# Designing a nanobody against the hydrolase YfiT

The target was the metal-dependent hydrolase YfiT from Acidobacteriota.

Target sequence: MPETAQQYIQRILSHAEGLDGLTLLAETPSRLESLLRATSADRWRTRPAPERWSAGEVLAHLADSEIVTGWRVRSILATDGVPLQPFDQDVWAEAFRYGEIDPAESLATFSAARASLLSLLRRVDPSRRQHHGLHAERGKEFIEHLIQLYAGHDLNHLKQIEALVAS

Starting nanobody, numbered sequentially rather than by an antibody scheme: EVQLVESGGGLVQPGGSLRLSCVGSGRIFSITSMGWYRQAPGQEPEFLARITRSGSTKYADSVKGRFTISRDLAKSTVYLQMDYLKPEDTAVYYCNALDHDFDFDAWGQGTQVTVSS

Backbone model:
């Protein structure tokens, strides 16, 4: 039977089980920076197989996803129950030519967007953190749930990038 | 766990057509990108076509205009329609599911396509 969106979400959440999501989110930029400083540009550009993303492409995806996340979280915090538009990450990777983006540019974008997101989440009235969005594919998405989901997503991609660049 | 089963291969004359099917089951099929590759003996695998969850498609130049990828999400199936087949299309054809969020891909067992008079 096909895996449901909820089963997919649980697999992502498992990476952050028992850990504080906000703390993990705050740590991701420095961990990515350390990997970028420690490895050569060639390793960031190399795909492990045809159509599999290189580390540079994964980092570009993280940067663009963080821009989307910033908009989604703001929309939810401002208004309870808002619909959230999905995006096609494969279309974006192709259309925006992720393989050609300098990983340092992607890291700068990701780090700035993440800092802004964390500042916002820490500043808003706690009652707004009880709000939810409506994702067409994943259903209701509550802010506290999203914090843990994004933390698990970070850890998943950190493992992926580490494997691609450290060899 | 994603499991992929290809079917529809066989022997066909040059200029003929075949439709390959790939039935997917298990985790996240409905949200994965699906593709077709082929490999002839002694050759590296060749990318042919990919369809994203939203239905966007990409084709290798060698097959553009002759091959068409499509999917039926309700049946968890992806198709490759192959028209105007040539002897150089002879290969084992593989279905692939890819989800880079989980650093995940799955492959089918392959189906033989032979184009010969």
């Amino acid at each position: 039977m096909p895996e449901t969106a909820q089963q997919y979400i649980q697999r992502i959440l498992s990476h952050a089980e028992g850990l504080d999501g906000l703390t993990l989110l705050a740590e991701t930029p420095s961990r990515l920076e350390s990997l970028l400083r420690a490895t050569s540009a060639d390793r960031w550009r190399t795909r492990p197989a045809p159509e599999r993303w290189s580390a540079g492409e994964v980092l570009a995806h993280l940067a663009d996803s963080e821009i989307v996340t910033g908009w989604r979280v703001r929309s939810i915090l401002a208004t309870d129950g808002v619909p959230l538009q999905p995006f096609d990450q494969d279309v974006w990777a192709e259309a925006f030519r992720y393989g050609e983006i300098d990983p340092a540019e992607s890291l700068a974008t990701f780090s700035a967007a993440r800092a802004s997101l964390l500042s916002l989440l820490r500043r808003v009235d706690p009652s707004r953190r009880q709000h939810h969005g409506l994702h067409a594919e994943r259903g209701k998405e509550f802010i506290e749930h999203l914090i843990q989901l994004y933390a698990g997503h970070d850890l998943n991609h950190l493992k992926q990038i580490e494997a691609l660049v450290a060899s | 766990e994603v499991q992929l089963v290809e079917s529809g291969g066989g022997l066909v004359q040059p200029g003929g057509s075949l439709r390959l099917s790939c039935v997917g089951s298990g985790r996240i099929f409905s949200i994965t990108s699906m593709g077709w590759y082929r490999q002839a003996p002694g050759q590296e695998p060749e990318f042919l076509a990919r369809i994203t969850r939203s239905g966007s498609t990409k084709y290798a130049d060698s097959v553009k205009g002759r091959f068409t990828i499509s999917r039926d999400l309700a049946k968890s199936t992806v198709y490759l329609q192959m028209d105007y087949l040539k002897p150089e299309d002879t290969a084992v054809y593989y279905c692939n599911a890819l989800d880079h969020d989980f650093d995940f891909d799955a492959w089918g067992q392959g189906t033989q396509v032979t184009v010969s008079s």

All structures and outcomes here are computed predictions, and none has been checked by experiment.

1. Due to D101Y, in the binder's CDR3, the predicted interaction was undermined. D101 had hydrogen-bonded to the target's H61, H153 and H157, while its backbone bonded to N156. With tyrosine, the binder could not be placed reliably. A compact carboxylate probably suited this histidine cluster better than a bulky, neutral ring. D101 stayed.

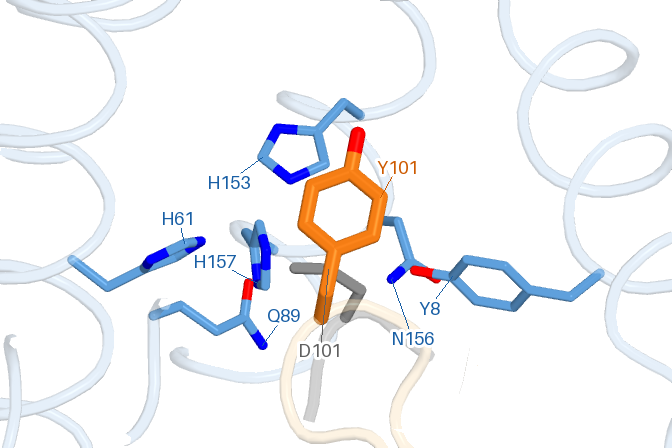
D101Y near target H61, H153, N156 and H157, with the old side chain gray, the new one orange and target residues blue. The close-ups each come from a single predicted structure, whose polar contacts are dashed; the discussion ignores those that don't recur across predictions.

2. Judged against the running best, the F102Y variant's modelled hold on the target was about the same. In CDR3, F102 had rested against the target's Y8 and R11. Tyrosine kept the contact with Y8 and added a backbone hydrogen bond to it, but left R11. Either aromatic ring seemed acceptable, and the starting design remained the running best.

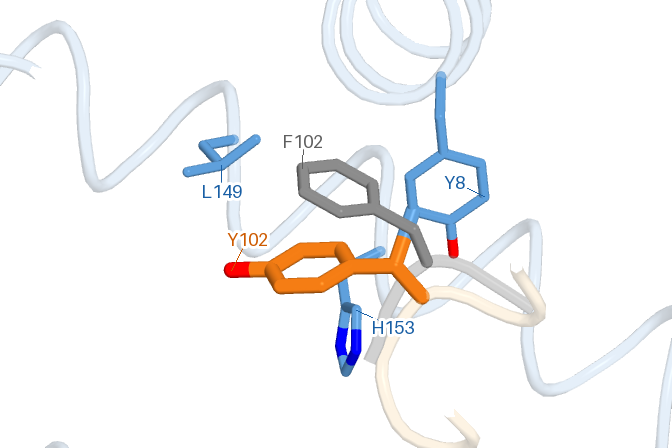
F102Y near target Y8, L149 and H153, with the old binder laid onto the new pose.

3. D103N, in CDR3, greatly strengthened predicted binding. The aspartate had formed a salt bridge with the target's R52, whereas asparagine lay against Q160 and hydrogen-bonded to it. The binder also gained hydrogen bonds from S33 to D90, N96 to R52, and the H100 backbone to Q89. Shedding the charge may have let the loop settle into a better fit, with one amide pairing with another. This became the running best.

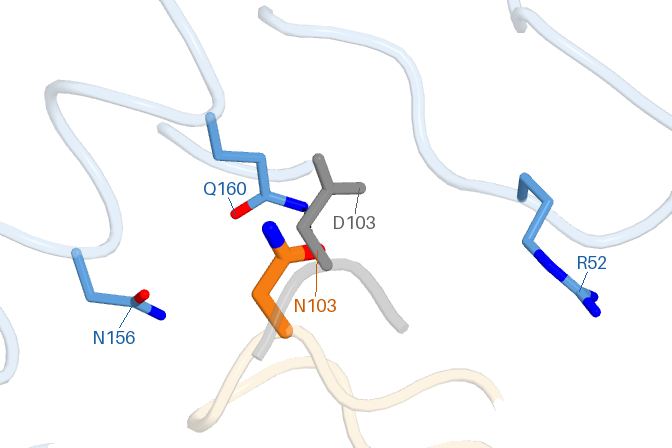
D103N with target R52, N156 and Q160.

4. The modelled interaction made by the F104Y variant roughly kept the strength of the running best. Both rings leaned on the target's Y8 from CDR3, and the added hydroxyl found no partner. Nearby, the binder's R50 replaced K58 in a salt bridge with target E94, apparently an even trade. The swap was not kept.

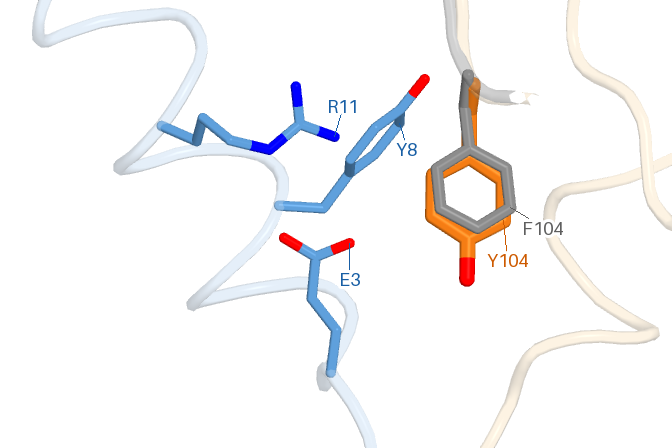
F104Y with target E3, Y8 and R11.

5. Next came F102A with F104D, both in CDR3, and predicted affinity fell. The two phenylalanines had covered the target's Y8, with F102 also reaching I12. In a shifted pose, A102 made a backbone hydrogen bond to target R52, which D104 only grazed, and the binder's I31 lost Y8 too. Uncovering that hydrophobic patch was a plausible cost, though neither swap could be blamed alone. Both were dropped.

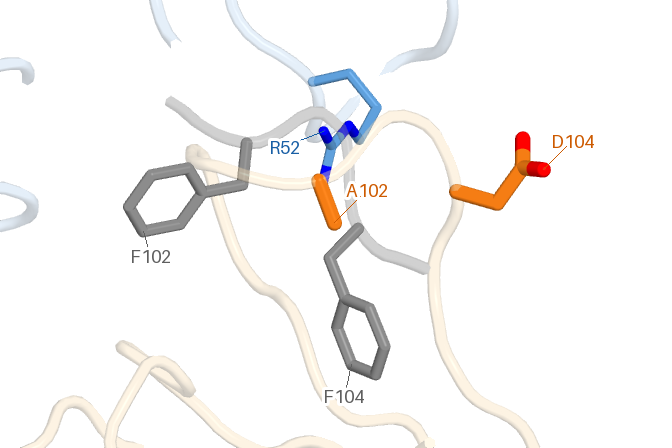
F102A and F104D near target R52, with the old binder laid onto the new pose.

6. For T52G in CDR2 plus N103D in CDR3, the computed verdict was a severely impaired binder. T52 had hydrogen-bonded to the target's D88 and sat against D90, while N103 had engaged Q160. No dependable pose emerged without them. Undoing step 3 probably explained much of the loss, and removing the threonine hydroxyl may have added to it. The running best stood.

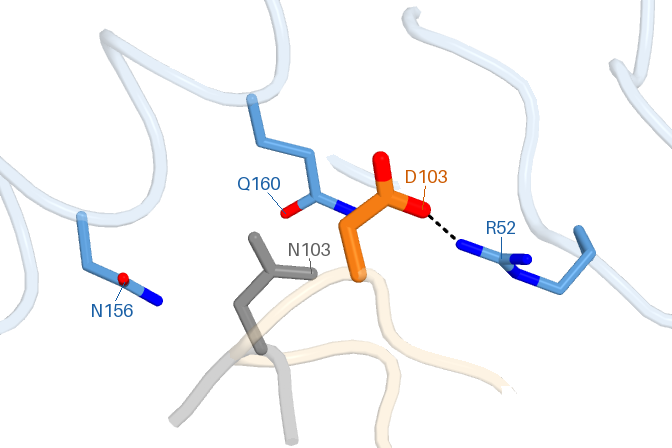
N103D with target R52, N156 and Q160.

7. With I28Y and S33Y in CDR1, the predicted interaction was badly undermined. I28 had only brushed the target's Y8, and Y28 settled against E3. S33 had hydrogen-bonded to target D90, while Y33 leaned on it and bonded to E51 instead. The pose moved, and the binder's Y37 and N96 both lost their hydrogen bonds to target R52. The added bulk may have pushed the binder out of position, and neither swap was retained.

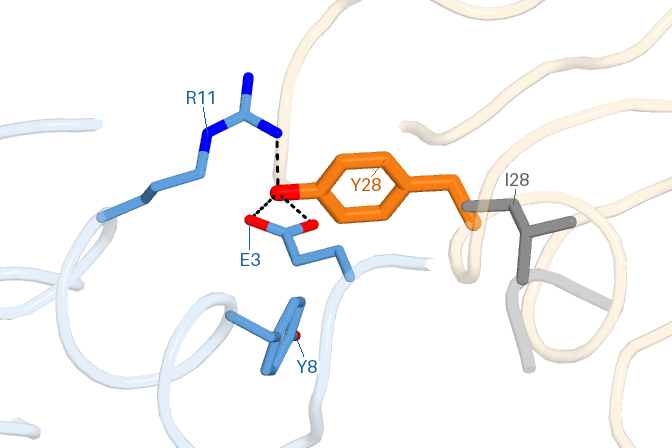
I28Y with target E3, Y8 and R11.

8. Against the running best, the R53L variant's predicted hold was neither clearly firmer nor looser. This CDR2 arginine had bridged to the target's E137 in the starting design, but by now it merely skimmed D88 and Q89. Leucine skimmed D88 as well, so the charge seemed to contribute little here. R53 was left in place.

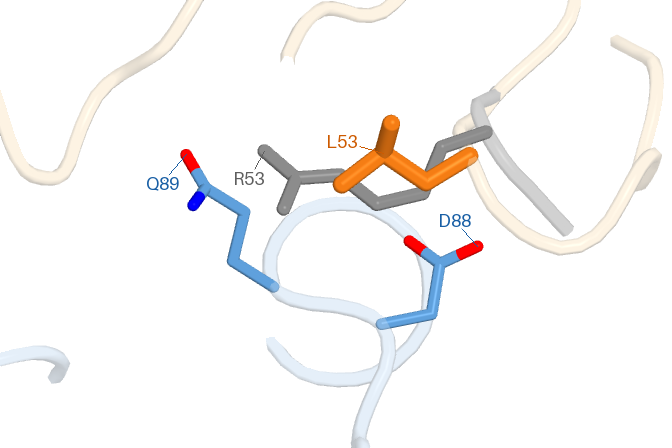
R53L with target D88 and Q89.

9. S33G in CDR1, paired with K58R in CDR2, weakened predicted binding. Glycine gave up the serine's hydrogen bond to target D90. Arginine preserved the lysine's salt bridges to E51 and E94, but not its close packing against E94. The binder's I31 also slipped off Y8. These losses perhaps outweighed a new salt bridge from binder R50 to D90, and the pair was discarded.

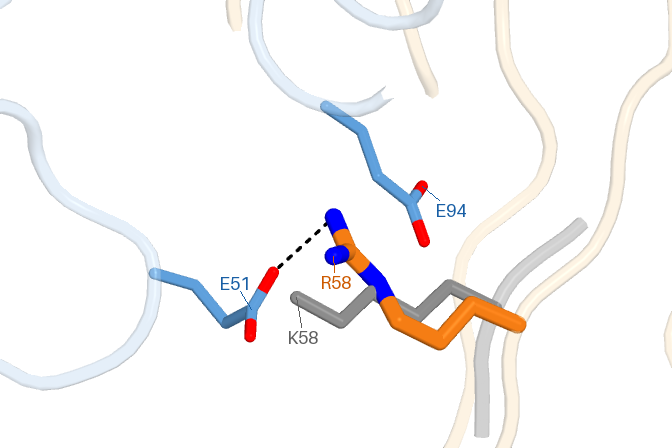
K58R with target E51 and E94.

10. The T52H variant's modelled interaction lost strength against the running best. Histidine at this CDR2 position touched the target's D90 and V91 but lacked threonine's hydrogen bond to D88. The binder's H100 also lost Q89, and I31 lost Y8. A small hydroxyl-bearing side chain appeared to fit beside these aspartates better than a ring, so T52 stayed.

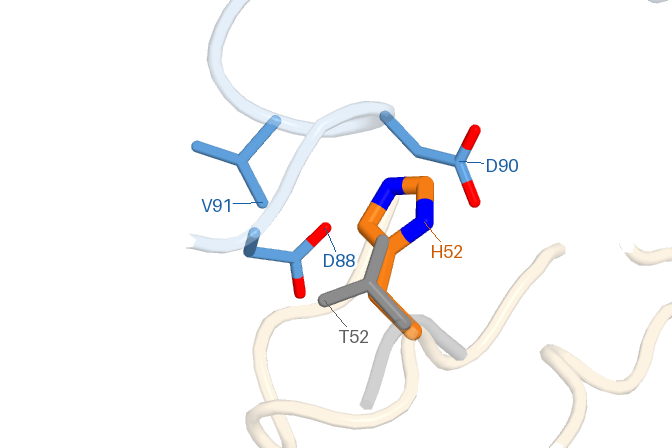
T52H with target D88, D90 and V91.

11. Then came H100R in CDR3, which sharply lowered predicted affinity. H100 had nestled against the target's W53 and Q89, hydrogen-bonding to D90 and, through its backbone, to Q89. Arginine might have complemented D90, but the variant had no trustworthy pose, leaving no new contacts to explain the drop. The running best was unchanged.

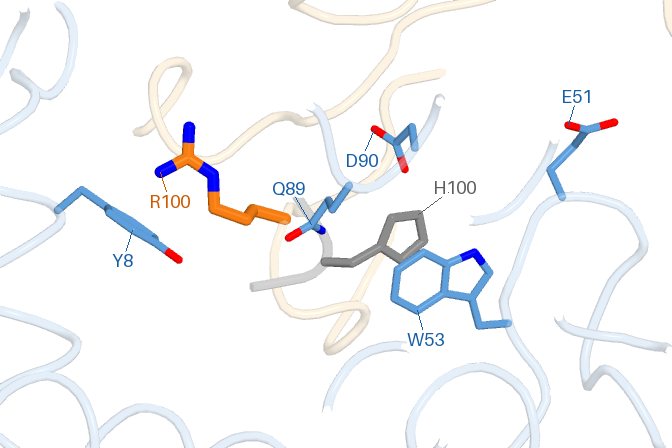
H100R with target Y8, E51, W53, Q89 and D90.

12. The computed verdict on S56V with K58N, both in CDR2, was an impaired binder. Valine made fuller contact with the target's V91 than serine had. Asparagine, however, hardly reached E51 and lost the lysine's salt bridges to both E51 and E94. The missing positive charge probably cost more than the hydrophobic contact returned. Neither swap was carried forward.

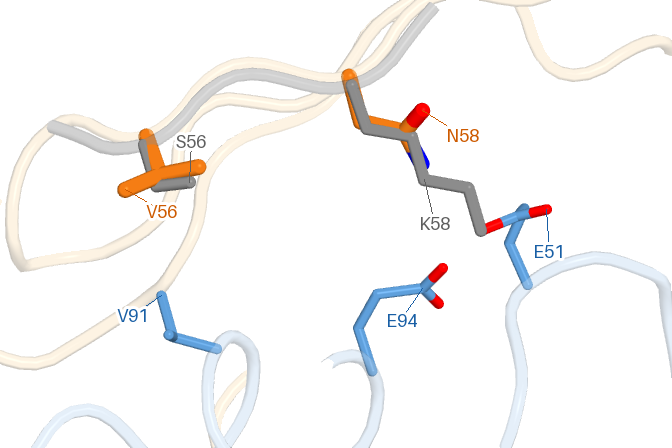
S56V and K58N with target E51, V91 and E94.

13. Owing to S33N in CDR1 and H100F in CDR3, the predicted interaction weakened. Both original residues had hydrogen-bonded to the target's D90, and neither replacement did. N33 scarcely reached it, while F100 lay against target R52 and W53 and lost Q89. Leaving D90 without either partner was a likely cost, and the pair was set aside.

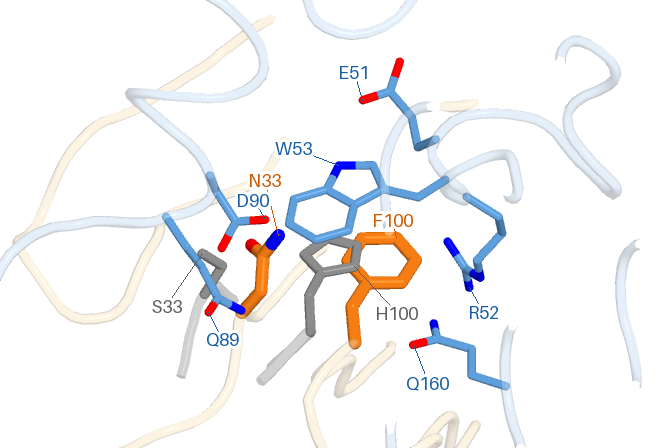
S33N and H100F with target E51, R52, W53, Q89, D90 and Q160.

14. With R27V in CDR1 and H100R in CDR3, the modelled hold was firmer than that of the running best. Position 27 made no lasting target contact with either side chain. R100 kept the histidine's packing against the target's W53 and Q89, formed a salt bridge with D90 and hydrogen-bonded to the E51 backbone. The binder's R53 gained a bond to Q89, while S33 lost its bond to D90. Since H100R alone had fared so poorly, the gain belonged to the pair, though the contacts did not reveal how V27 helped. This became the running best.

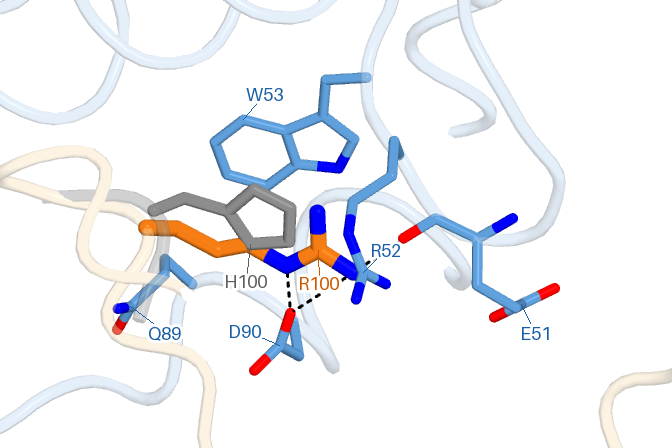
H100R with target E51, R52, W53, Q89 and D90.

15. S33V in CDR1, together with F104N in CDR3, weakened predicted binding. Serine and valine both only grazed the target's D90. F104 no longer had a steady target contact, and asparagine just brushed R52. Elsewhere, bonds were lost from binder Y37 to R52, R50 to E51 and R53 to Q89, although CDR3 gained others. The damage therefore looked indirect, and neither swap was kept.

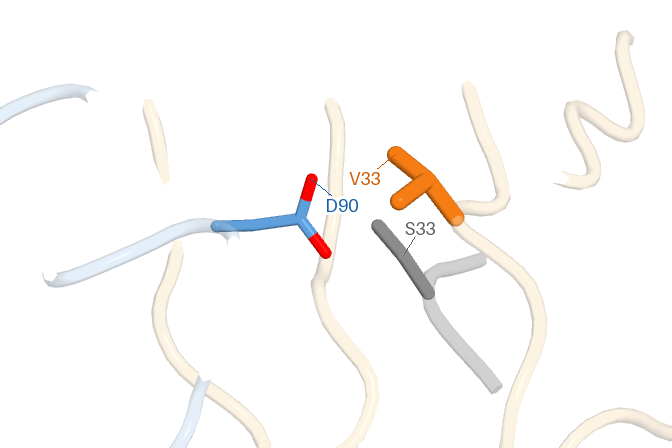
S33V with target D90.

The best design overall came from step 14 and carried R27V, H100R and D103N. It was predicted to bind far better than the start, with moderate confidence in its interface.

Final sequence: EVQLVESGGGLVQPGGSLRLSCVGSGVIFSITSMGWYRQAPGQEPEFLARITRSGSTKYADSVKGRFTISRDLAKSTVYLQMDYLKPEDTAVYYCNALDRDFNFDAWGQGTQVTVSS

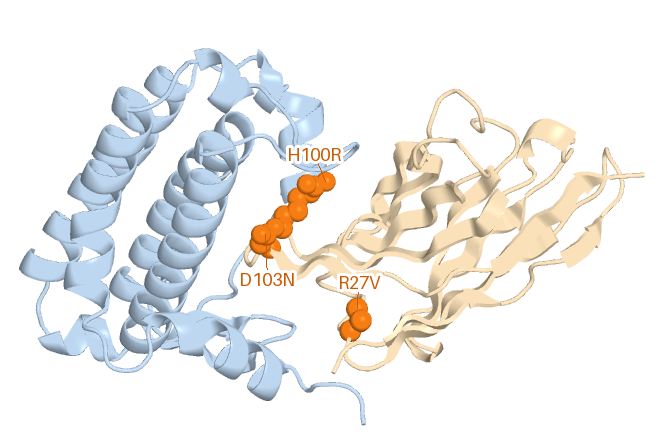
The final complex, with the target pale blue, the binder pale orange and side chains that differ from the start as orange spheres.

Against YfiT, the predictions favored an interface centered on CDR3: aspartate at binder position 101 for the target's histidine cluster, an aromatic ring at 102 near I12 and H153, and neutral asparagine at 103 beside Q160. Position 100 suited a hydrogen-bond donor for target D90, with arginine preferred only alongside V27.

In CDR2, they favored the small hydroxyls of T52 and S54 at target D88, and the positive charges of R50 and K58 facing E51 and E94. The binder's Y37, N96 and D105 supplied polar partners for target R52, while positions 53 and 104 tolerated leucine and tyrosine, respectively.

The predictions argued against tyrosine at 101, aspartate at 103, histidine at 52 and H100R alone. With less certainty, because those swaps came in pairs, they also disfavored replacing S33, removing the charge at 58 and stripping the rings from 102 and 104.